The target is methylated-DNA--[protein]-cysteine S-methyltransferase.

Target sequence: MAKKHSQKSLQKENLTSFQKRCYALLLQIPKGKVTSYGELARALKTPGFRAVGRCVGANPFAPEIPCHRVVRSDGNLGGYSGGLSKKRALLKQEGIEIQSGKVSDFREHFHSFR

Starting minibinder: SAEEERAIGGLNPRNLAEYKIIMIFVDVALMDMVEAGLISKAQAREWRREAIRRIADALKERQRRQ

Computed backbone of the complex, before any changes:
């Protein structure tokens, strides 16, 4: 079993306003769907692609806040704090096939925040 | 805050995690209302205190029933 419980004893997660808006958007991504860092930046109304990436990677509530559902605009998985094999496993559990490091049928699985 | 800590004291780890996720939505809604001019920052702080009490009470009630 995962050892995620040992980190919770140090929780004092004072999330910034940017983090709260980011994680609220992540919570909207349905199981079986993914979005891109670019779409997330668009929905946050920020050109700061690096800041979005850092925010997603710093998620202290994975996988409950589903940062594993964020991928690159070409469907490439990119990174995940728990490692790419775990990201792949989580996405496969949700019905998303991964081929050559990319989401299969990316357009069909894509979630837009509008 | 000391008031928030008192309200959520006694929640088990699962309910505490759920509380924190729920508060993300509450905080985003309050921030949006302040930015839109619908409420003041002072009103947002007061509404937040009430939300904390209601959410914590609901989670404690569910915890007691289990």
């Amino acid at each position: 079993m995962a050892k995620k419980h040992s980190q919770k004893s140090l929780q004092k997660e004072n999330l910034t306003s940017f983090q709260k808006r980011c994680y609220a958007l992540l919570l909207q991504i349905p199981k079986g769907k993914v979005t891109s860092y670019g779409e997330l930046a668009r929905a946050l109304k920020t050109p700061g692609f690096r800041a979005v990436g850092r925010c997603v990677g710093a998620n202290p509530f994975a996988p409950e806040i589903p940062c594993h559902r964020v991928v690159r605009s070409d469907g490439n998985l990119g990174g995940y704090s728990g490692g790419l094999s775990k990201k792949r496993a989580l996405l496969k559990q949700e019905g998303i096939e991964i081929q050559s490091g990319k989401v299969s049928d990316f357009r069909e699985h894509f979630h837009s925040f509008r | 805050s000391a008031e928030e800590e008192r309200a959520i004291g006694g929640l088990n780890p699962r309910n505490l995690a759920e509380y924190k996720i729920i508060m993300i939505f509450v905080d985003v809604a309050l921030m949006d209302m302040v930015e839109a001019g619908l409420i003041s920052k002072a009103q947002a702080r007061e509404w937040r205190r009430e939300a904390i009490r209601r959410i914590a009470d609901a989670l404690k009630e569910r915890q007691r029933r289990q």

The structures and binding effects described here may be plausible, but all are computed predictions and none has been measured.

Round 1 changes the binder's Lys20 to Arg and Glu35 to Pro, and the result ranks about level with the start. Arg20 keeps the lysine's contact with target Phe61 and adds a salt bridge to target Glu13. Pro35 gives up a salt bridge to target Arg21, and binder Arg48 comes near the like-charged target Lys20. Gains and losses may cancel, and the starting sequence remains the working design.

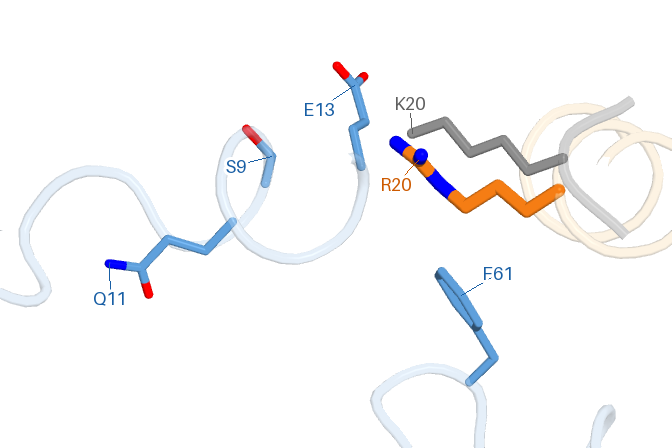
Binder Lys20 to Arg, with the old side chain in gray, the new one in orange, and target Ser9, Gln11, Glu13 and Phe61 in blue. In every panel, a dashed line is a polar contact in that particular model; the discussion ignores those that don't recur across predictions.

Round 2 tries Lys20 to Tyr with Val28 to Gln, a pair expected to reduce affinity sharply. The variant cannot be placed reliably on the target, so its contacts are unknown. Binder Val28 ordinarily rests against target Lys20 and Arg21, and a polar amide may be a poor match for their hydrocarbon stems. The two effects cannot be separated here, and neither replacement is kept.

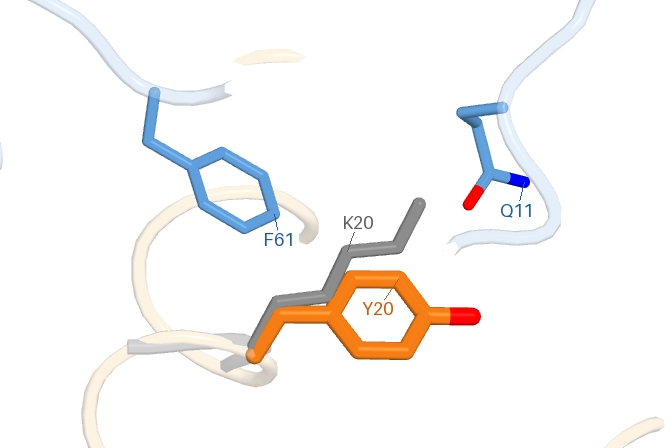
Binder Lys20 to Tyr, overlaid on the working design's pose near target Gln11 and Phe61.

In round 3, Ile24 to Tyr and Met31 to His together rank far lower and are dropped. In the working design, Ile24 lies against target Leu15, Lys20 and Ala24, while Met31 runs along target Ser17, Lys20 and Arg21. Rigid rings with polar groups may not fit where these nonpolar side chains do, though there is no dependable structure of the new complex to confirm it.

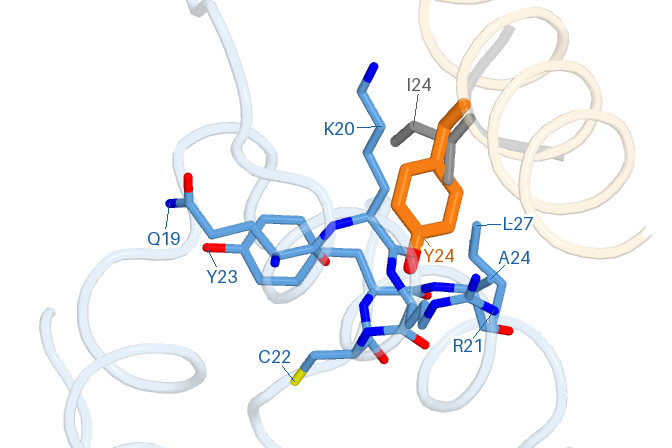
Binder Ile24 to Tyr, superimposed on the earlier pose among target residues including Lys20, Tyr23, Ala24 and Leu27.

Round 4 makes one replacement, Gly9 to Lys, which is predicted to be harmless but no help. The position sits in a binder loop, and neither residue makes lasting contact with the target. Gly9 stays.

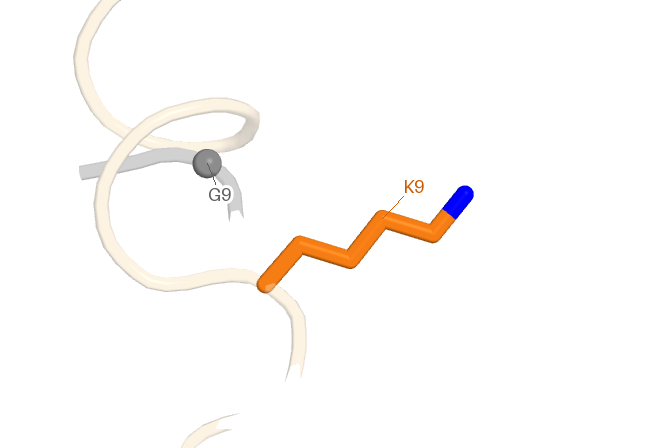
Binder Gly9 to Lys, with no target residue near enough to draw.

Round 5 combines Met31 to Glu with Glu50 to Arg. By the model, this variant is less likely to bind, and it is set aside. Its position on the target is uncertain. Losing the methionine's packing against target Ser17, Lys20 and Arg21 could matter, but so could the charge reversal at position 50 in the binder's third helix, even though Glu50 has no regular partner on the target.

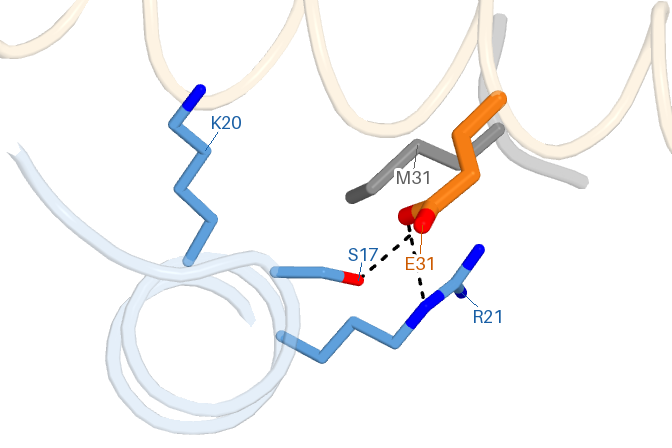
Binder Met31 to Glu beside target Ser17, Lys20 and Arg21.

Round 6 tests Glu35 to Tyr alone, and it is predicted to diminish binding. The salt bridge to target Arg21 disappears, and the tyrosine finds nothing to hold in its place. Binder Met31 also loses touch with target Ser17, while binder Ile21 picks up target Glu64. The lost charge pair is a plausible cause, perhaps offset in round 1 by the new bridge from binder Arg20. Glu35 is retained.

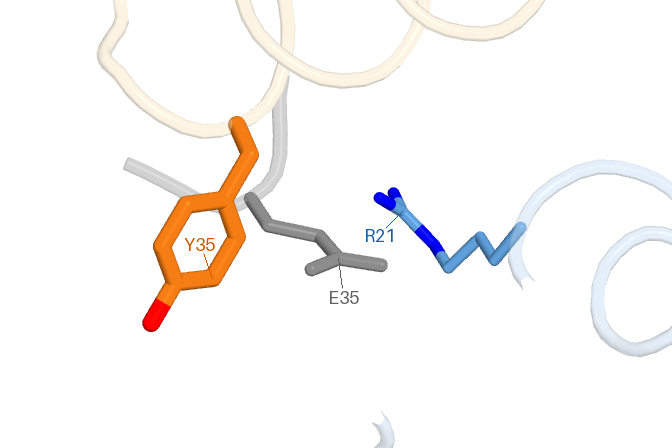
Binder Glu35 to Tyr next to target Arg21.

Round 7 pairs Phe25 to Tyr with Asp27 to Asn and is predicted to be very harmful, leaving no trustworthy binding arrangement. Binder Phe25 normally covers the nonpolar target residues Ala24 and Leu27, where an added hydroxyl may lack a partner. Binder Asp27 forms a salt bridge with target Lys20 that neutral asparagine cannot reproduce. Either replacement could be responsible, and both are discarded.

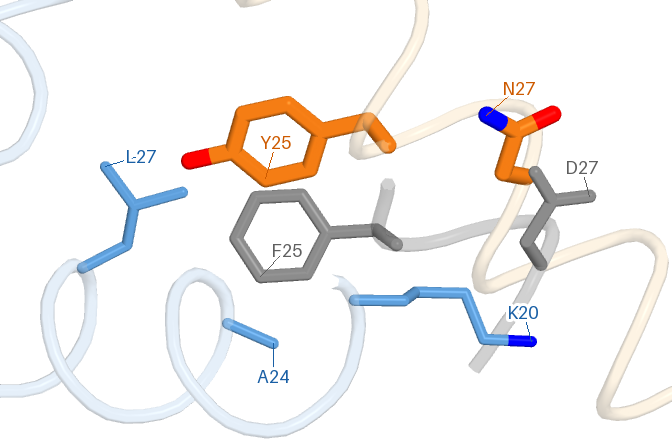
Binder Phe25 to Tyr and Asp27 to Asn, with target Lys20, Ala24 and Leu27.

With Asp27 to Ala and Asp32 to Asn, round 8 ranks far below the working design and is not carried forward. The binder's Asp27 and Asp32 pair with target Lys20 and Arg21 respectively, and without them no convincing complex emerges. This suggests that the basic patch needs opposing negative charge, without showing which aspartate matters more.

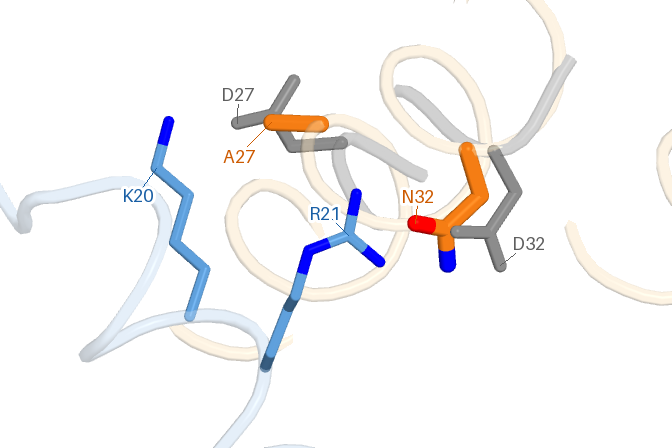
Binder Asp27 to Ala and Asp32 to Asn, mapped onto the earlier pose beside target Lys20 and Arg21.

Round 9 brings together Phe25 to Tyr and Glu35 to Tyr. Affinity is expected to fall steeply, and the pair is rejected. The replacements affect the packing on target Ala24 and Leu27 and the bridge to target Arg21, and the new contacts cannot be assigned. Since Glu35 to Tyr alone does less damage, Tyr25 probably adds a penalty, perhaps by putting its hydroxyl against a nonpolar surface.

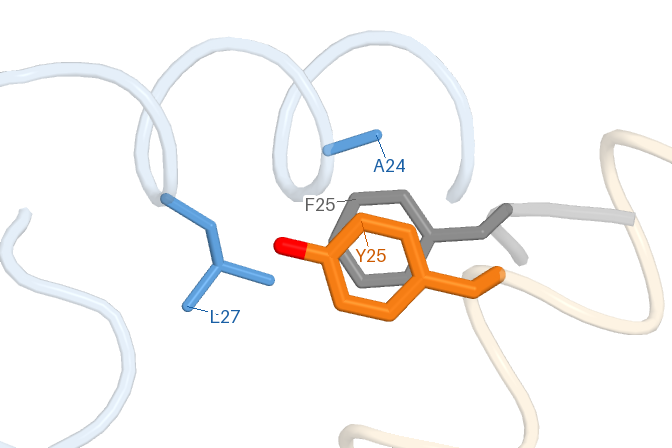
Binder Phe25 to Tyr near target Ala24 and Leu27.

Round 10 tries Leu16 to Glu with Lys20 to Tyr, and the pair is predicted to boost binding. Where the lysine touches only target Phe61, the broad ring of Tyr20 reaches target Lys12 and Glu13 as well. Binder Ala17 also settles against Phe61, although binder Glu5 and Arg48 now lie near like charges, target Glu13 and Lys20 respectively. Position 16 has no lasting target contact before or after, so the wider packing is an appealing explanation, but a contribution from Glu16 cannot be excluded. The result also points to Val28 to Gln as the likelier problem in round 2. Both Glu16 and Tyr20 enter the working design.

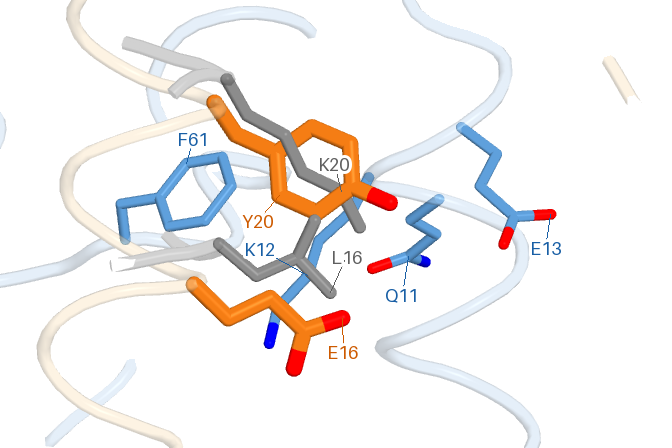
Binder Leu16 to Glu and Lys20 to Tyr, with target Gln11, Lys12, Glu13 and Phe61.

In round 11, Met31 to Glu and Arg54 to Ala leave the ranking essentially unchanged. Glu31 trades the methionine's packing for a hydrogen bond to target Ser17 and a salt bridge to target Arg21. Binder Glu35 loses its own bridge to that arginine, so one acid may simply be standing in for another. Binder Phe25 gains contact with target Ala24, and position 54 stays out of the interface. Glu31 is therefore tolerated here, which suggests that round 5 reflects Glu50 to Arg or the earlier background. Neither replacement is adopted.

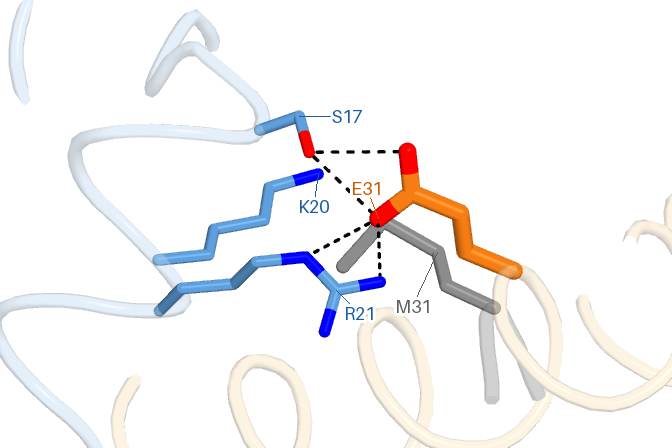
Binder Met31 to Glu, shown with target Ser17, Lys20 and Arg21.

Round 12 changes Asp27 to Phe and Glu35 to Met, making the design much less likely to bind, by the model. Neither nonpolar side chain can replace the salt bridges to target Lys20 and Arg21, and the binder finds no clear placement. As in round 8, removing acids opposite both basic residues appears costly. The working design stands.

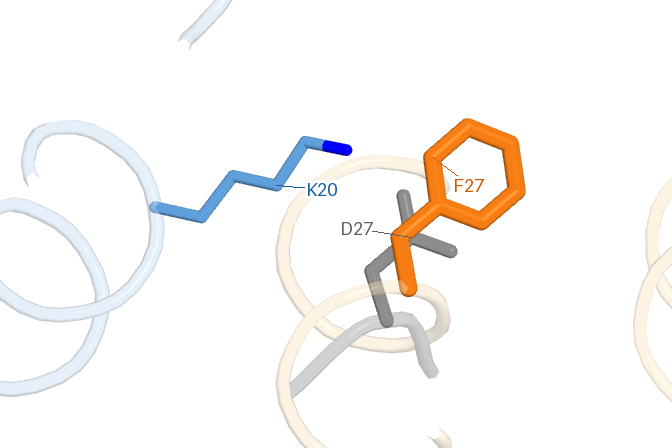
Binder Asp27 to Phe, overlaid on the working design's pose beside target Lys20.

Round 13 returns to Gly9 to Lys, now in a binder carrying Glu16 and Tyr20, and no real change in affinity is expected. The loop position again fails to engage the target with either residue, and glycine is kept.

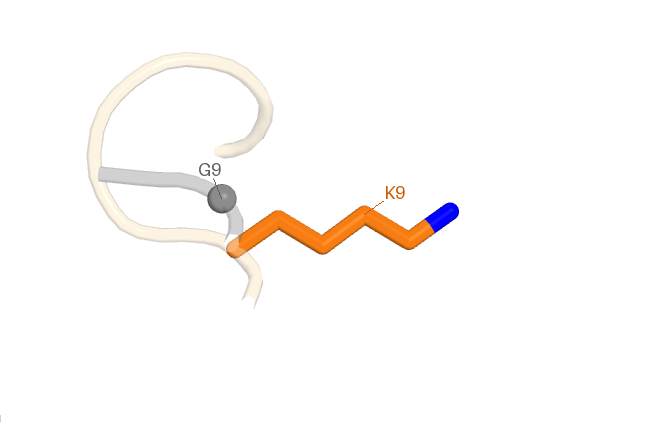
Binder Gly9 to Lys, with no target residue within drawing distance.

Round 14 introduces Ala7 to Leu and Leu38 to Lys, which together are predicted to be neutral. Neither position, one in the binder's first helix and the other in a loop, holds a contact with the target before or after. Binder Ala17 slips away from target Phe61 at no evident cost. The replacements are not taken up.

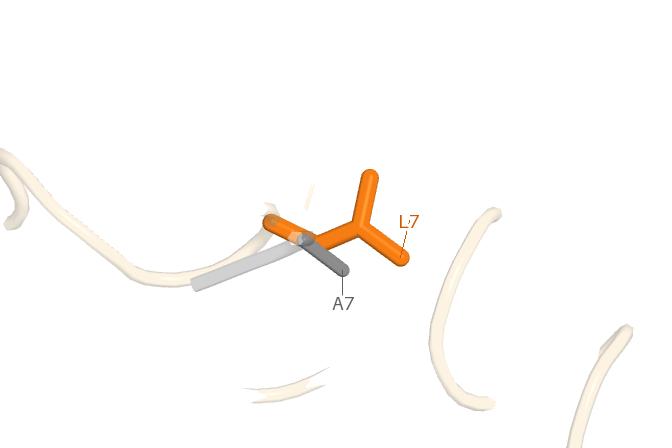
Binder Ala7 to Leu, with no target residue close enough to appear.

Round 15 combines Ala17 to Leu with Trp47 to Lys, and the variant ranks higher. Ala17 reaches only target Phe61, whereas the longer leucine lies against target Glu64 too, plausibly covering more surface beside binder Tyr20. Position 47, in the third helix, makes no consistent target contact as either residue, but it could act through the binder's own fold, so the gain belongs to the pair. Both are carried forward.

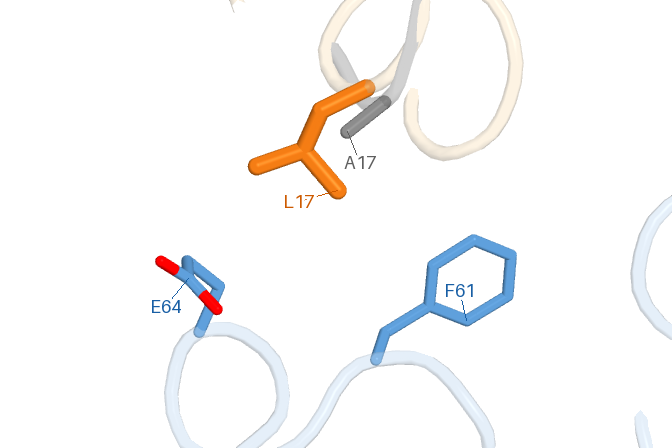
Binder Ala17 to Leu beside target Phe61 and Glu64.

Round 16 makes the single replacement Phe25 to Lys, which is expected to enhance affinity. Lys25 keeps the contact with target Leu27 but gives up target Ala24, and binder Ile24 now reaches target Phe61. Removing the ring may let the helix seat itself better. A flexible lysine can also pack with its stem while turning its polar tip toward water, an option less open to the rigid tyrosine of rounds 7 and 9. Lys25 joins the working design.

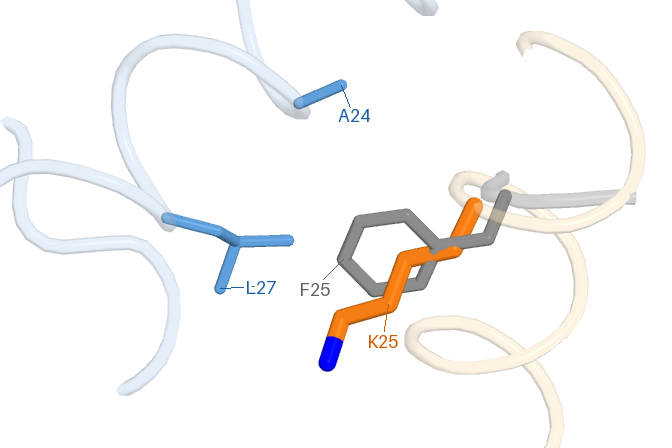
Binder Phe25 to Lys near target Ala24 and Leu27.

Round 17 tries Tyr20 to Lys with Ile24 to Tyr, and binding is predicted to diminish greatly. In the working design, Tyr20 rests on target Lys12, Glu13 and Phe61 and by now hydrogen-bonds to Glu13, while Ile24 nestles among target Leu15, Lys20, Tyr23, Ala24 and Phe61. The variant yields no reliable complex. Earlier designs dock with lysine at position 20, and both variants with Tyr24 fare badly, so crowding at position 24 is the stronger suspect, though it is never tested alone. Both replacements are dropped.

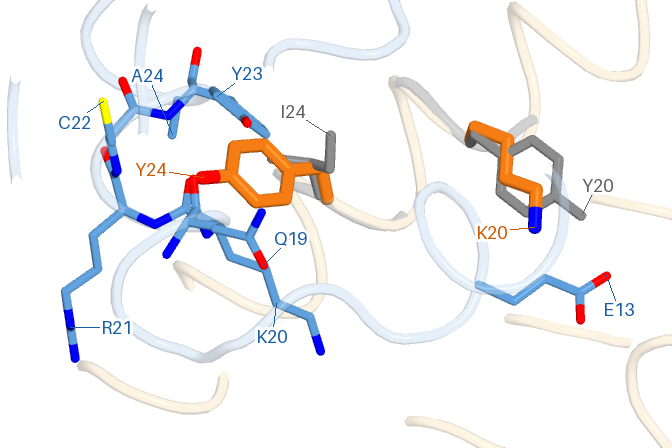
Binder Tyr20 to Lys and Ile24 to Tyr, superimposed on the earlier pose with target residues including Glu13, Lys20, Tyr23 and Ala24.

The best design overall is that of round 16, carrying Leu16 to Glu, Ala17 to Leu, Lys20 to Tyr, Phe25 to Lys and Trp47 to Lys. It ranks far higher than the start, and its interface is predicted with confidence.

Final sequence: SAEEERAIGGLNPRNELEYYIIMIKVDVALMDMVEAGLISKAQAREKRREAIRRIADALKERQRRQ

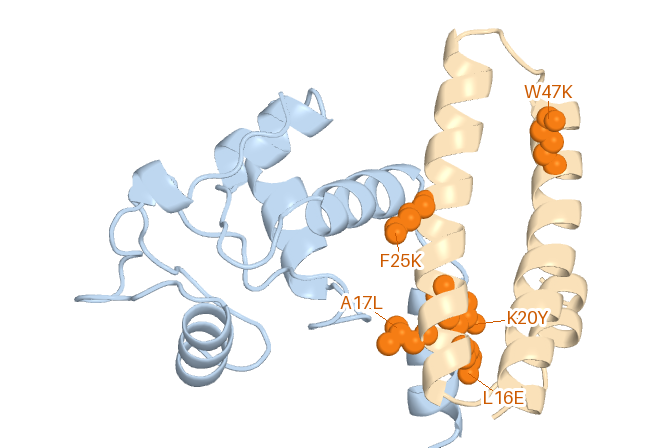
The whole final complex, with the target in pale blue, the binder in pale orange and the side chains that differ from the start as orange spheres.

Against this target, the predictions favor a binder whose second helix carries the interface, with close packing at one end and acidic residues at the other. Around target Phe61, they favor leucine at binder position 17 and tyrosine at 20, although each arrives alongside a second replacement. Binder Ile21 covers target Leu27 and Ile65, and the branched nonpolar Ile24 and Val28 fill the middle of the interface. At binder position 25, a flexible lysine lying against target Leu27 is preferred to phenylalanine.

Farther along, the favored pattern is negative charge, with binder Asp27 facing target Lys20 and binder Asp32 and Glu35 facing target Arg21. Binder position 31 can pack as methionine or, in at least one background, make polar contacts as glutamate. The replacements tried at binder positions 7, 9, 38 and 54 bring no apparent benefit, and the like-charge approaches of binder Glu5 and Arg48 remain untested.

The predictions argue against tyrosine at binder positions 25 and 35, and against removing acids opposite both basic target residues at once. On the evidence of paired replacements, they also disfavor a bulky ring at binder position 24 and a polar amide at 28, where compact nonpolar side chains remain the better-supported choice.